# A minibinder against an actinomycete SRPBCC family protein

## The starting design

The target is an SRPBCC family protein from Actinomycetes, or possibly one domain of it, and the binder is an 80-residue miniprotein.

Target sequence: MRTVETSATLHAQPDEIWKVIGNPLRWGEWLVIHKSWKTDVPEALETGVTATAAATVMNMPITIDWTFDEVDRFRSIALSGTTRAAVTLALDIRLRAQGATTGVDVVARINGGMIDGPMGGVFAKSIVGALDKSLAKMGALSA

Starting binder sequence: DEEDLEGFSKEELKELFLFFVERLLPYLSEKEIEKGLKAQTKNVVPDPEKAKKIFRELREFQRKNPKGFYEKVREVLEKQ

Computed backbone of the complex, before any changes:
Amino acid sequence: MRTVETSATLHAQPDEIWKVIGNPLRWGEWLVIHKSWKTDVPEALETGVTATAAATVMNMPITIDWTFDEVDRFRSIALSGTTRAAVTLALDIRLRAQGATTGVDVVARINGGMIDGPMGGVFAKSIVGALDKSLAKMGALSA
Amino acid sequence: DEEDLEGFSKEELKELFLFFVERLLPYLSEKEIEKGLKAQTKNVVPDPEKAKKIFRELREFQRKNPKGFYEKVREVLEKQ
Repeated sequence: MRTVETSATLHAQPDEIWKVIGNPLRWGEWLVIHKSWKTDVPEALETGVTATAAATVMNMPITIDWTFDEVDRFRSIALSGTTRAAVTLALDIRLRAQGATTGVDVVARINGGMIDGPMGGVFAKSIVGALDKSLAKMGALSA
Repeated sequence: DEEDLEGFSKEELKELFLFFVERLLPYLSEKEIEKGLKAQTKNVVPDPEKAKKIFRELREFQRKNPKGFYEKVREVLEKQ
């Protein structure tokens, strides 16, 4: 298992950011790995929602079956995903109000497959890069 | 929408390609297979015209001989 973390300071309030990240229909605008939803998704995320996504990681098409384990409006999203290649994911996104700005922390946990082998560091580096880009896009959309 | 994989060595890109073929390919649609094989071939073969030729050879082989495809990819990658 590998854990990767990244963060950014966004010039937006948590409710403005949530208009982007709390609406699954907008995930293709900011989340670099996300391409489309294969199942219907609500316009507002809620705890217990499940959905199947078409994603791409390191130029590999991957199907992810997501469960939204906890959705705390304006504060956090925790989701876990399984793939058909014996790789599991957990993603935790947290918003910290800082007055005029919001700190956004992302923690990703990846388990199984080649992530646990000698290439694990390479996979982790790619995921951190994708999450960094995703936070930049999130900031641009929220401003 | 292709990622830039500059941080990866050629051997790492070959291992990634083999992972894709072994672990992901069986669960992909024909369209996803084509996109993924094209992208993985471009990762290891820098010459665009050579990459295109290798991709088409691999795609045709995969359709005709799915059982032997992993070994075929390994053989092709050893030459790169």

All structures and effects described here are computed, not measured by experiment.

The binder's amino-terminal loop and first helix cover a methionine-rich surface. Binder Leu5, Phe8, Leu16, Phe19, Phe20 and Leu24 lie against a patch that includes the target's Met58, Met60, Met114 and Val122. At its edges, binder Glu3 and Gln40 hydrogen-bond to target Met58 and Asn59, while binder Asp1 and Glu32 form salt bridges with target Lys35 and Lys38, respectively.

Each mutant carries edits to the binder and is made from, and compared with, the running best, initially this design.

## The amino-terminal loop and first helix

The first mutant combines Gly7Asp and Leu16Trp. Gly7 grazes target Lys125, and Leu16 rests on target Met58 and Met60. It ranks about level with the start and is not kept. Asp7 gains a backbone hydrogen bond to Lys125 and Trp16 also reaches target Val57, Met119 and Phe123, so additional contacts need not improve a design.

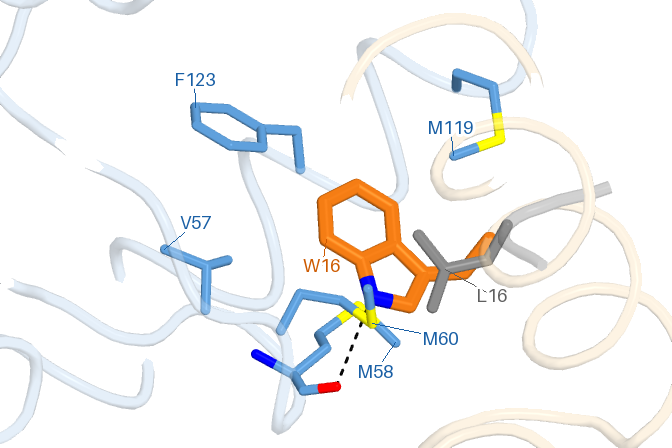
Leu16Trp beside target Val57, Met58, Met60, Met119 and Phe123, with the old side chain gray, the new one orange and target residues blue. Each close-up shows one of several predicted models, with close polar atoms joined by dashes; the text counts only contacts that most of the models share.

Glu3Gln and Gly7Asn alter the loop, where Glu3 hydrogen-bonds to target Met58 and Asn59 and Gly7 skims target Lys125. Predicted binding is essentially unchanged, and the start stands. Gln3 keeps the bond to the Met58 backbone, which needs no charge, but loses the one to Asn59. Asn7 remains peripheral.

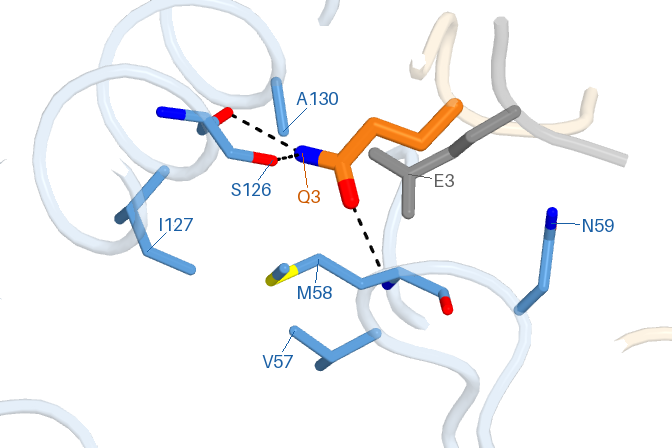
Glu3Gln near target Met58, Asn59 and Ser126.

Phe8Tyr is paired with Glu15Gly. Phe8 sits against target Met58, Val122 and Ser126, and Glu15 against target Met119. The mutant ranks higher and becomes the running best. Tyr8 keeps the ring's contacts, adds target Lys125 and hydrogen-bonds to the Ser126 backbone, while Gly15 hardly reaches Met119. The new hydroxyl is a plausible cause, but neither edit is tested alone.

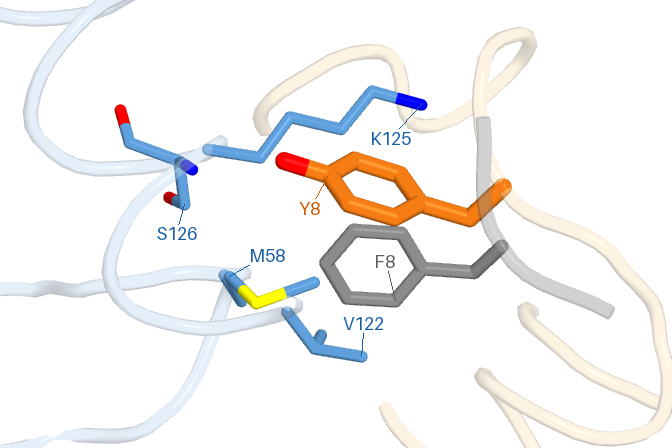
Phe8Tyr among target Met58, Val122, Lys125 and Ser126.

Next come Gly7Ser and Tyr27Ala. The Gly7 backbone now bonds to target Lys125, and Tyr27 covers target Arg84 and Ala85. This pair is predicted to weaken binding and is dropped. Ser7 adds a hydrogen bond to Lys125, but Ala27 loses Ala85, and removing the broad ring may cost more than the bond returns.

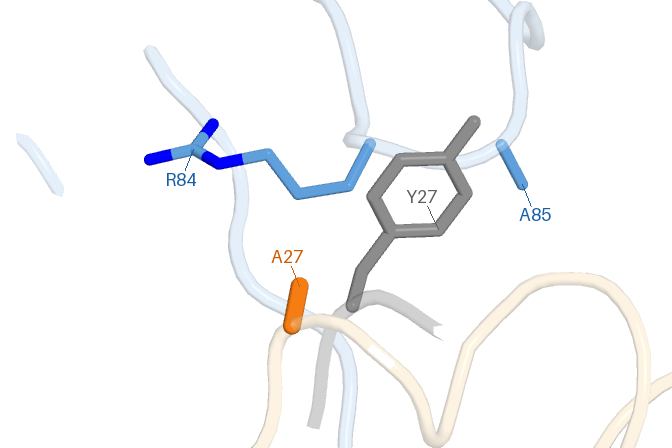
Tyr27Ala beside target Arg84 and Ala85.

Glu2Ala and Glu3Gln remove two adjacent charges. Glu2 brushes target Asn59, and Glu3 bonds to target Met58 and Asn59. The mutant ranks lower and is discarded. Ala2 remains marginal, and Gln3 has no lasting contact. Since Gln3 was tolerated earlier, the combination or the changed background may be what loosens the loop.

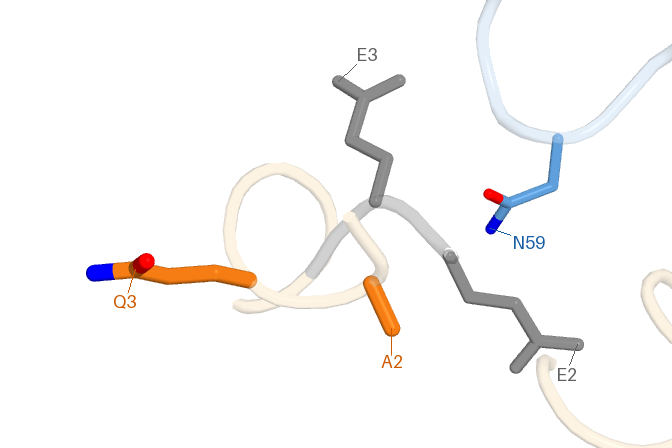
Glu3Gln and Glu2Ala near target Asn59, with the old binder laid onto the new pose.

Gly15Met, a single edit, replaces a helix residue that scarcely meets target Met119. It is predicted to strengthen binding and is carried forward. Met15 lies against target Pro118. The gain may reflect this nonpolar contact, or methionine's greater tendency to form a helix than glycine's.

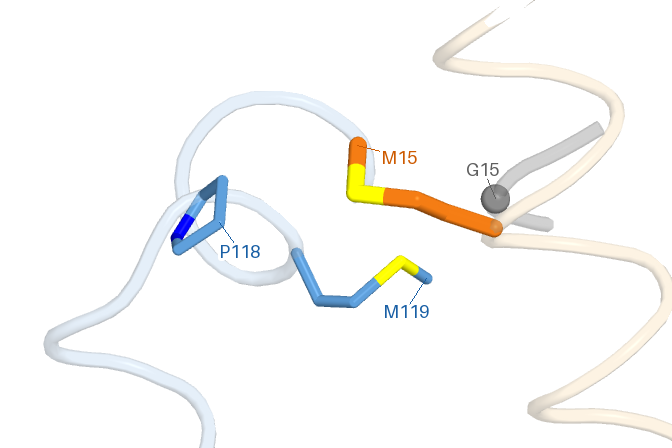
Gly15Met beside target Pro118 and Met119.

## The methionine-rich patch and its rim

Glu12Tyr and Leu28Val change residues touching target Val122 and Pro61, respectively. The mutant ranks far lower and is rejected. It has no reliably modelled binding position, so contacts cannot show whether the bulkier tyrosine or the shorter valine is responsible.

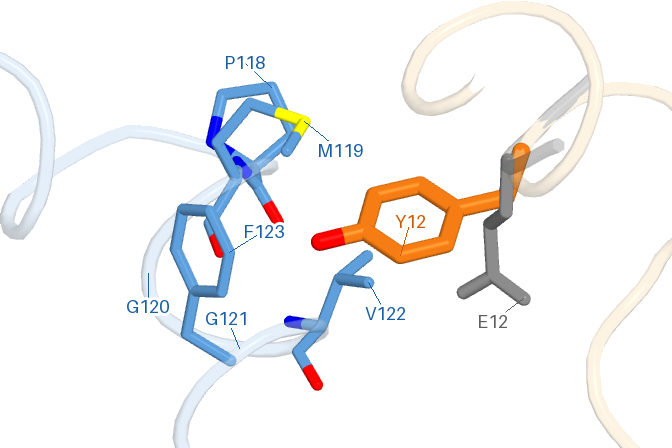
Glu12Tyr near target Met119, Val122 and Phe123, with the mutant laid onto the earlier design's pose.

Tyr8Val comes with Arg23Tyr. Tyr8 contacts target Met58, Val122 and Lys125 and bonds to the Ser126 backbone, while Arg23 leans on target Met114. Predicted binding weakens sharply, and neither edit is kept. The complex becomes uncertain. Valine lacks both ring and hydroxyl, a likely cost, although Tyr23 may contribute.

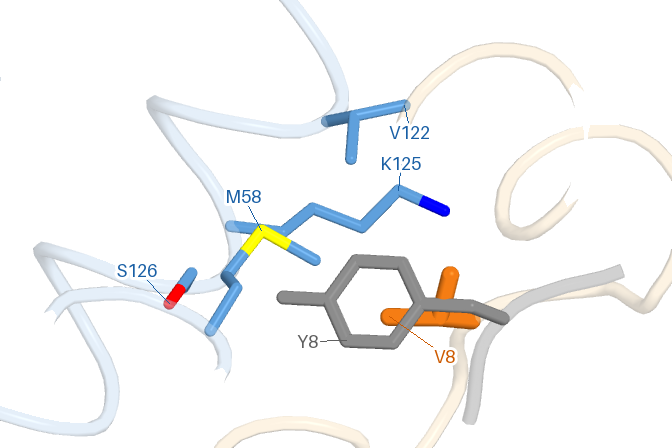
Tyr8Val among target Met58, Val122, Lys125 and Ser126.

In the mutant with Leu16Val and Pro48Glu, one edit replaces a residue touching target Met58, Met60 and Phe123, and the other a third-helix residue away from the interface. It ranks higher and takes over as the running best. Val16 meets Met58, Met60 and target Met119, and Glu48 makes no steady contact. Elsewhere, binder Leu24 reaches target Ala85 and binder Asn43 bonds to target Asn59. A slight reseating of the binder could explain the gain, but either edit might cause it.

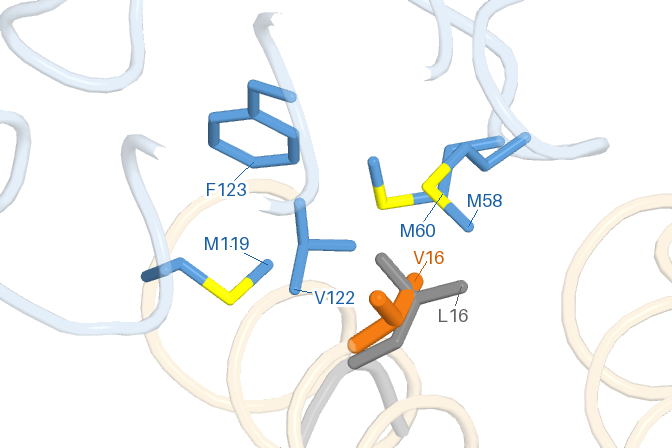
Leu16Val among target Met58, Met60, Met119, Val122 and Phe123.

Phe19Gln and Glu32Val affect the patch and its rim. Phe19 touches target Met60, Ala85, Met114, Met119 and Phe123, while Glu32 pairs with target Lys38 and touches Pro61. The mutant ranks much lower and is set aside. Gln19 loses Met60, Ala85 and Phe123 while gaining target Pro118, and Val32 keeps only Pro61. A polar amide in nonpolar surroundings and a missing salt bridge are both plausible penalties.

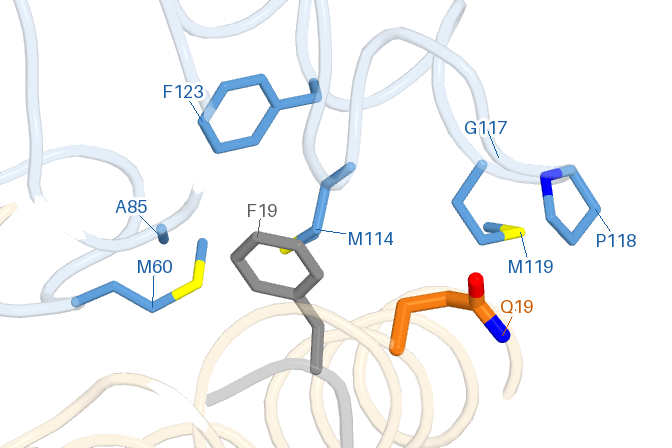
Phe19Gln near target Met60, Ala85, Met114, Pro118, Met119 and Phe123.

Glu3Gly removes a side chain bonded to the target's Met58 backbone, and Leu13Asn replaces one that just reaches Met58. Together they are predicted to weaken binding greatly and are not retained. Gly3 keeps only its backbone bond to target Asn59, Asn13 loses touch, and binder Phe19 leaves target Phe123. A floppier loop or a less stable first helix may be responsible.

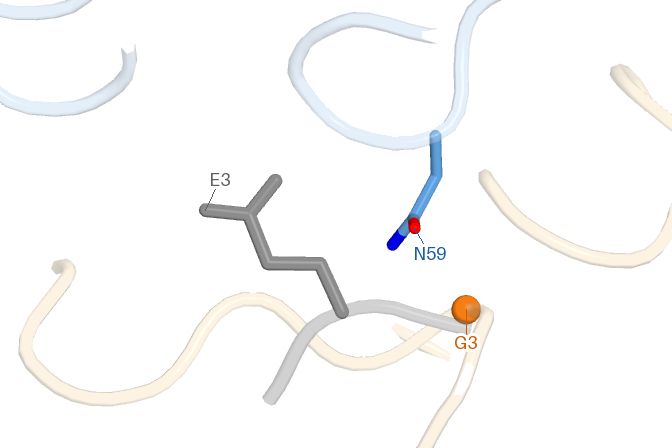
Glu3Gly near target Asn59, with the old binder laid onto the new pose.

Pro46Lys changes a loop residue with no persistent target contact. The ranking hardly moves, and the running best stays. Lys46 is likewise out of reach, which probably explains the indifference.

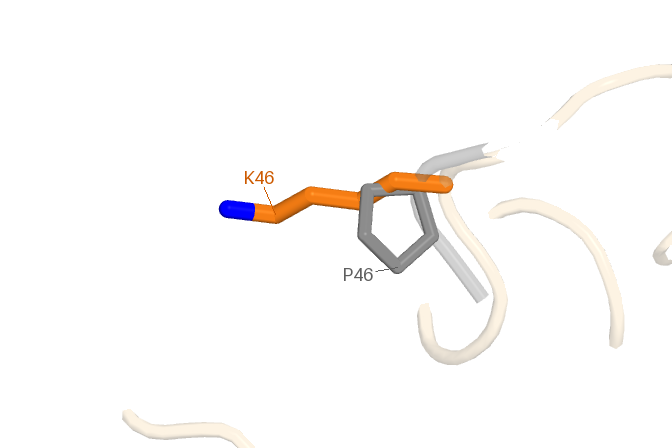
Pro46Lys, with no target residue close enough to be drawn.

Glu3Met and Val16Gln follow. Glu3 bonds to target Met58 and Asn59, and Val16 nestles against target Met58, Met60 and Met119. The mutant falls far lower in the ranking and is dropped. No dependable arrangement emerges, perhaps because methionine cannot replace the glutamate's hydrogen bond and glutamine brings a polar group into the patch.

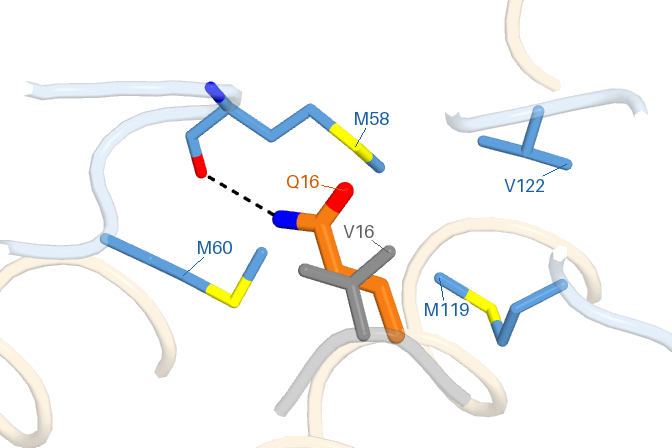
Val16Gln among target Met58, Met60, Met119 and Val122.

## The target's Met58–Met60 segment and neighboring helix

Glu2Leu is combined with Phe19Ile. Glu2 only skirts target Asn59, whereas Phe19 spans target Met60, Ala85, Met114, Met119 and Phe123. The pair is predicted to strengthen binding, and both edits enter the running best. Leu2 settles against Asn59, and Ile19 retains Met114, Met119 and Phe123. Binder Val16 shifts to Phe123, Leu24 gains Met114, and binder Met15 leaves target Pro118. The smaller, still nonpolar isoleucine may let the helix fit better, though Leu2 could share the credit.

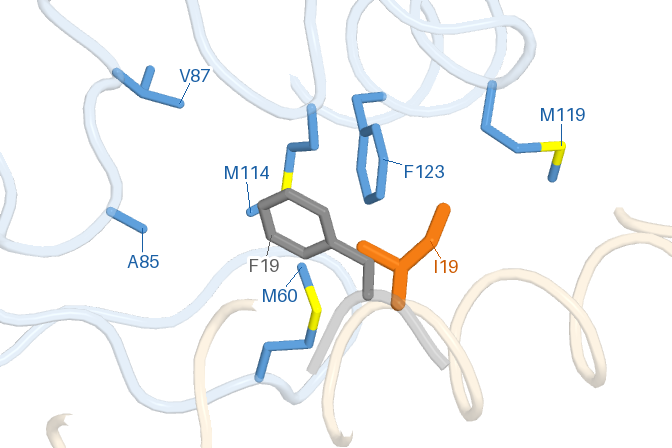
Phe19Ile near target Met60, Ala85, Met114, Met119 and Phe123.

Leu5Phe and Leu28Asn replace one leucine resting on target Met58 and another grazing target Pro61. The result ranks far lower and is not adopted. Its placement on the target is unresolved. Crowding by Phe5 or the loss of Leu28's support within the binder is possible, but contacts cannot decide.

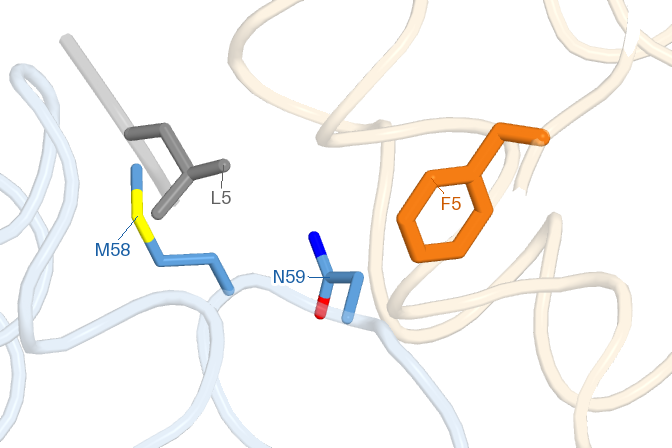
Leu5Phe beside target Met58 and Asn59, with the mutant laid onto the earlier design's pose.

Leu2Trp and Phe20Glu alter residues lying on target Asn59 and Met60, respectively. A large loss of binding is predicted, so the running best holds. The mutant does not dock convincingly. A charge facing methionine is a likely liability, although the bulky Trp2 may also interfere.

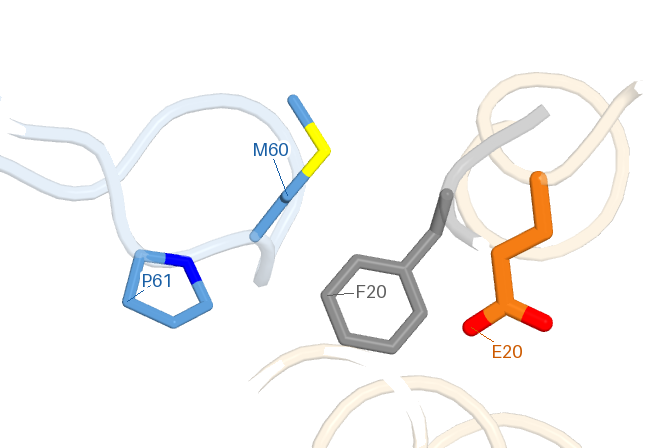
Phe20Glu beside target Met60 and Pro61.

Tyr8Glu accompanies Val16Thr. Tyr8 touches target Met58, Val122, Lys125 and Ser126, and Val16 touches target Met58 and Phe123. This mutant ranks far lower and is discarded. No trustworthy complex is modelled, consistent with both edits making nonpolar contacts more polar.

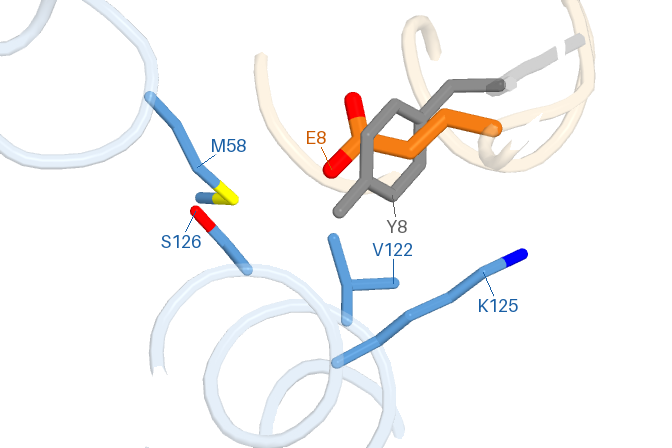
Tyr8Glu among target Met58, Val122, Lys125 and Ser126.

Leu2Asn and Met15Glu replace side chains touching target Asn59 and Met119, respectively. Predicted binding stays about the same, and the edits are not kept. Asn2 and Glu15 preserve those contacts, suggesting that these edge positions accept polar residues. Methionine's earlier advantage over glycine may therefore owe more to having a helix-friendly side chain than to being nonpolar.

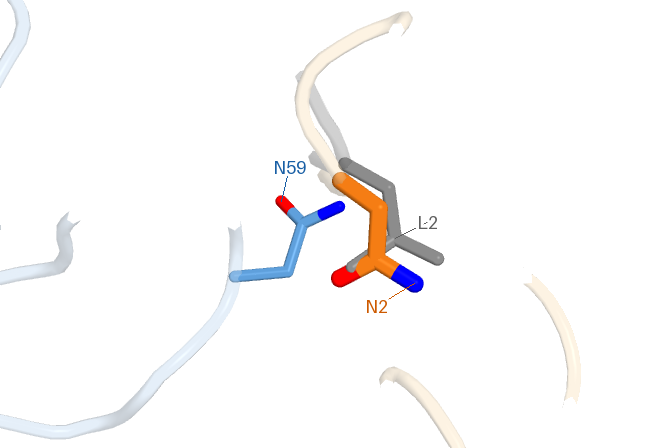
Leu2Asn beside target Asn59.

Tyr8Asp and Glu32Lys change the ring bonded to the target's Ser126 backbone and the partner of target Lys38. The mutant ranks far lower and is rejected. Its binding position is again uncertain. Aspartate probably cannot cover the ring's site, and Lys32 would face a like charge.

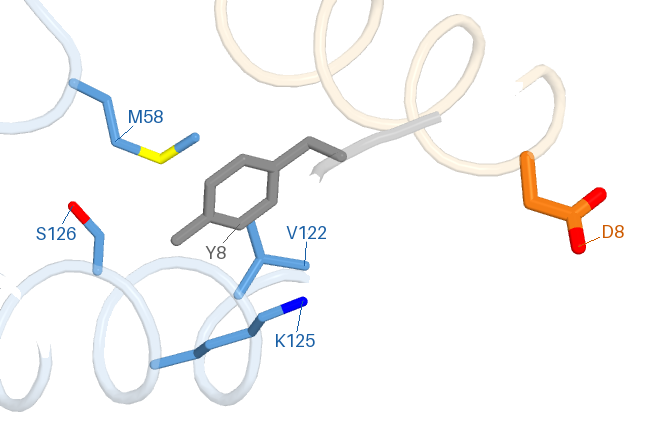
Tyr8Asp near target Met58, Val122, Lys125 and Ser126, with the mutant laid onto the earlier design's pose.

## The whole interface

The overall best design carries Glu2Leu, Phe8Tyr, Glu15Met, Leu16Val, Phe19Ile and Pro48Glu. It ranks far higher than the start, and its interface is predicted with confidence.

Final binder sequence: DLEDLEGYSKEELKMVFLIFVERLLPYLSEKEIEKGLKAQTKNVVPDEEKAKKIFRELREFQRKNPKGFYEKVREVLEKQ

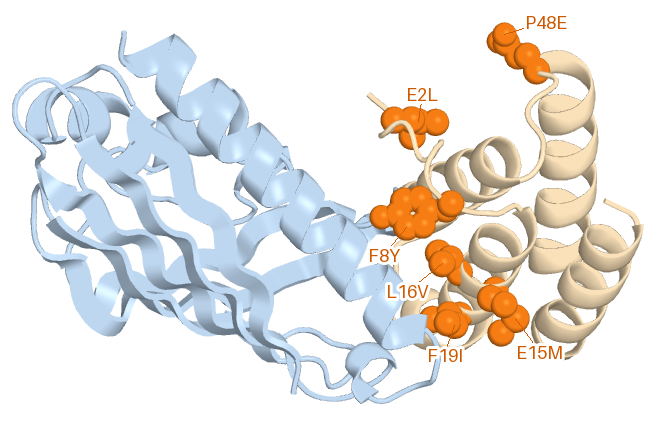
The final complex, with the target pale blue, the binder pale orange and the side chains that differ from the start as orange spheres.

The predictions favor a nonpolar binder face over the target's Met58, Met60, Met114, Met119 and Phe123. Binder Leu5, Val16, Ile19, Phe20 and Leu24 supply it, and larger side chains are not necessarily better. Position 8 appears to need an aromatic ring between target Met58 and Val122, with tyrosine also bonding to the Ser126 backbone.

Around the rim, the predictions favor keeping binder Glu32 opposite target Lys38, binder Tyr27 over target Arg84 and Ala85, and hydrogen-bonding residues at binder positions 3, 40 and 43 along target Met58 and Asn59. Binder positions 2, 7 and 46 tolerate some variation, and position 15 accepts methionine or glutamate, with glycine less favored than methionine.

The predictions argue against polar or charged residues at binder positions 16, 19 and 20, removing the ring at 8, and breaking the salt bridge at 32. Because these changes all came in paired edits, their individual costs remain inferences.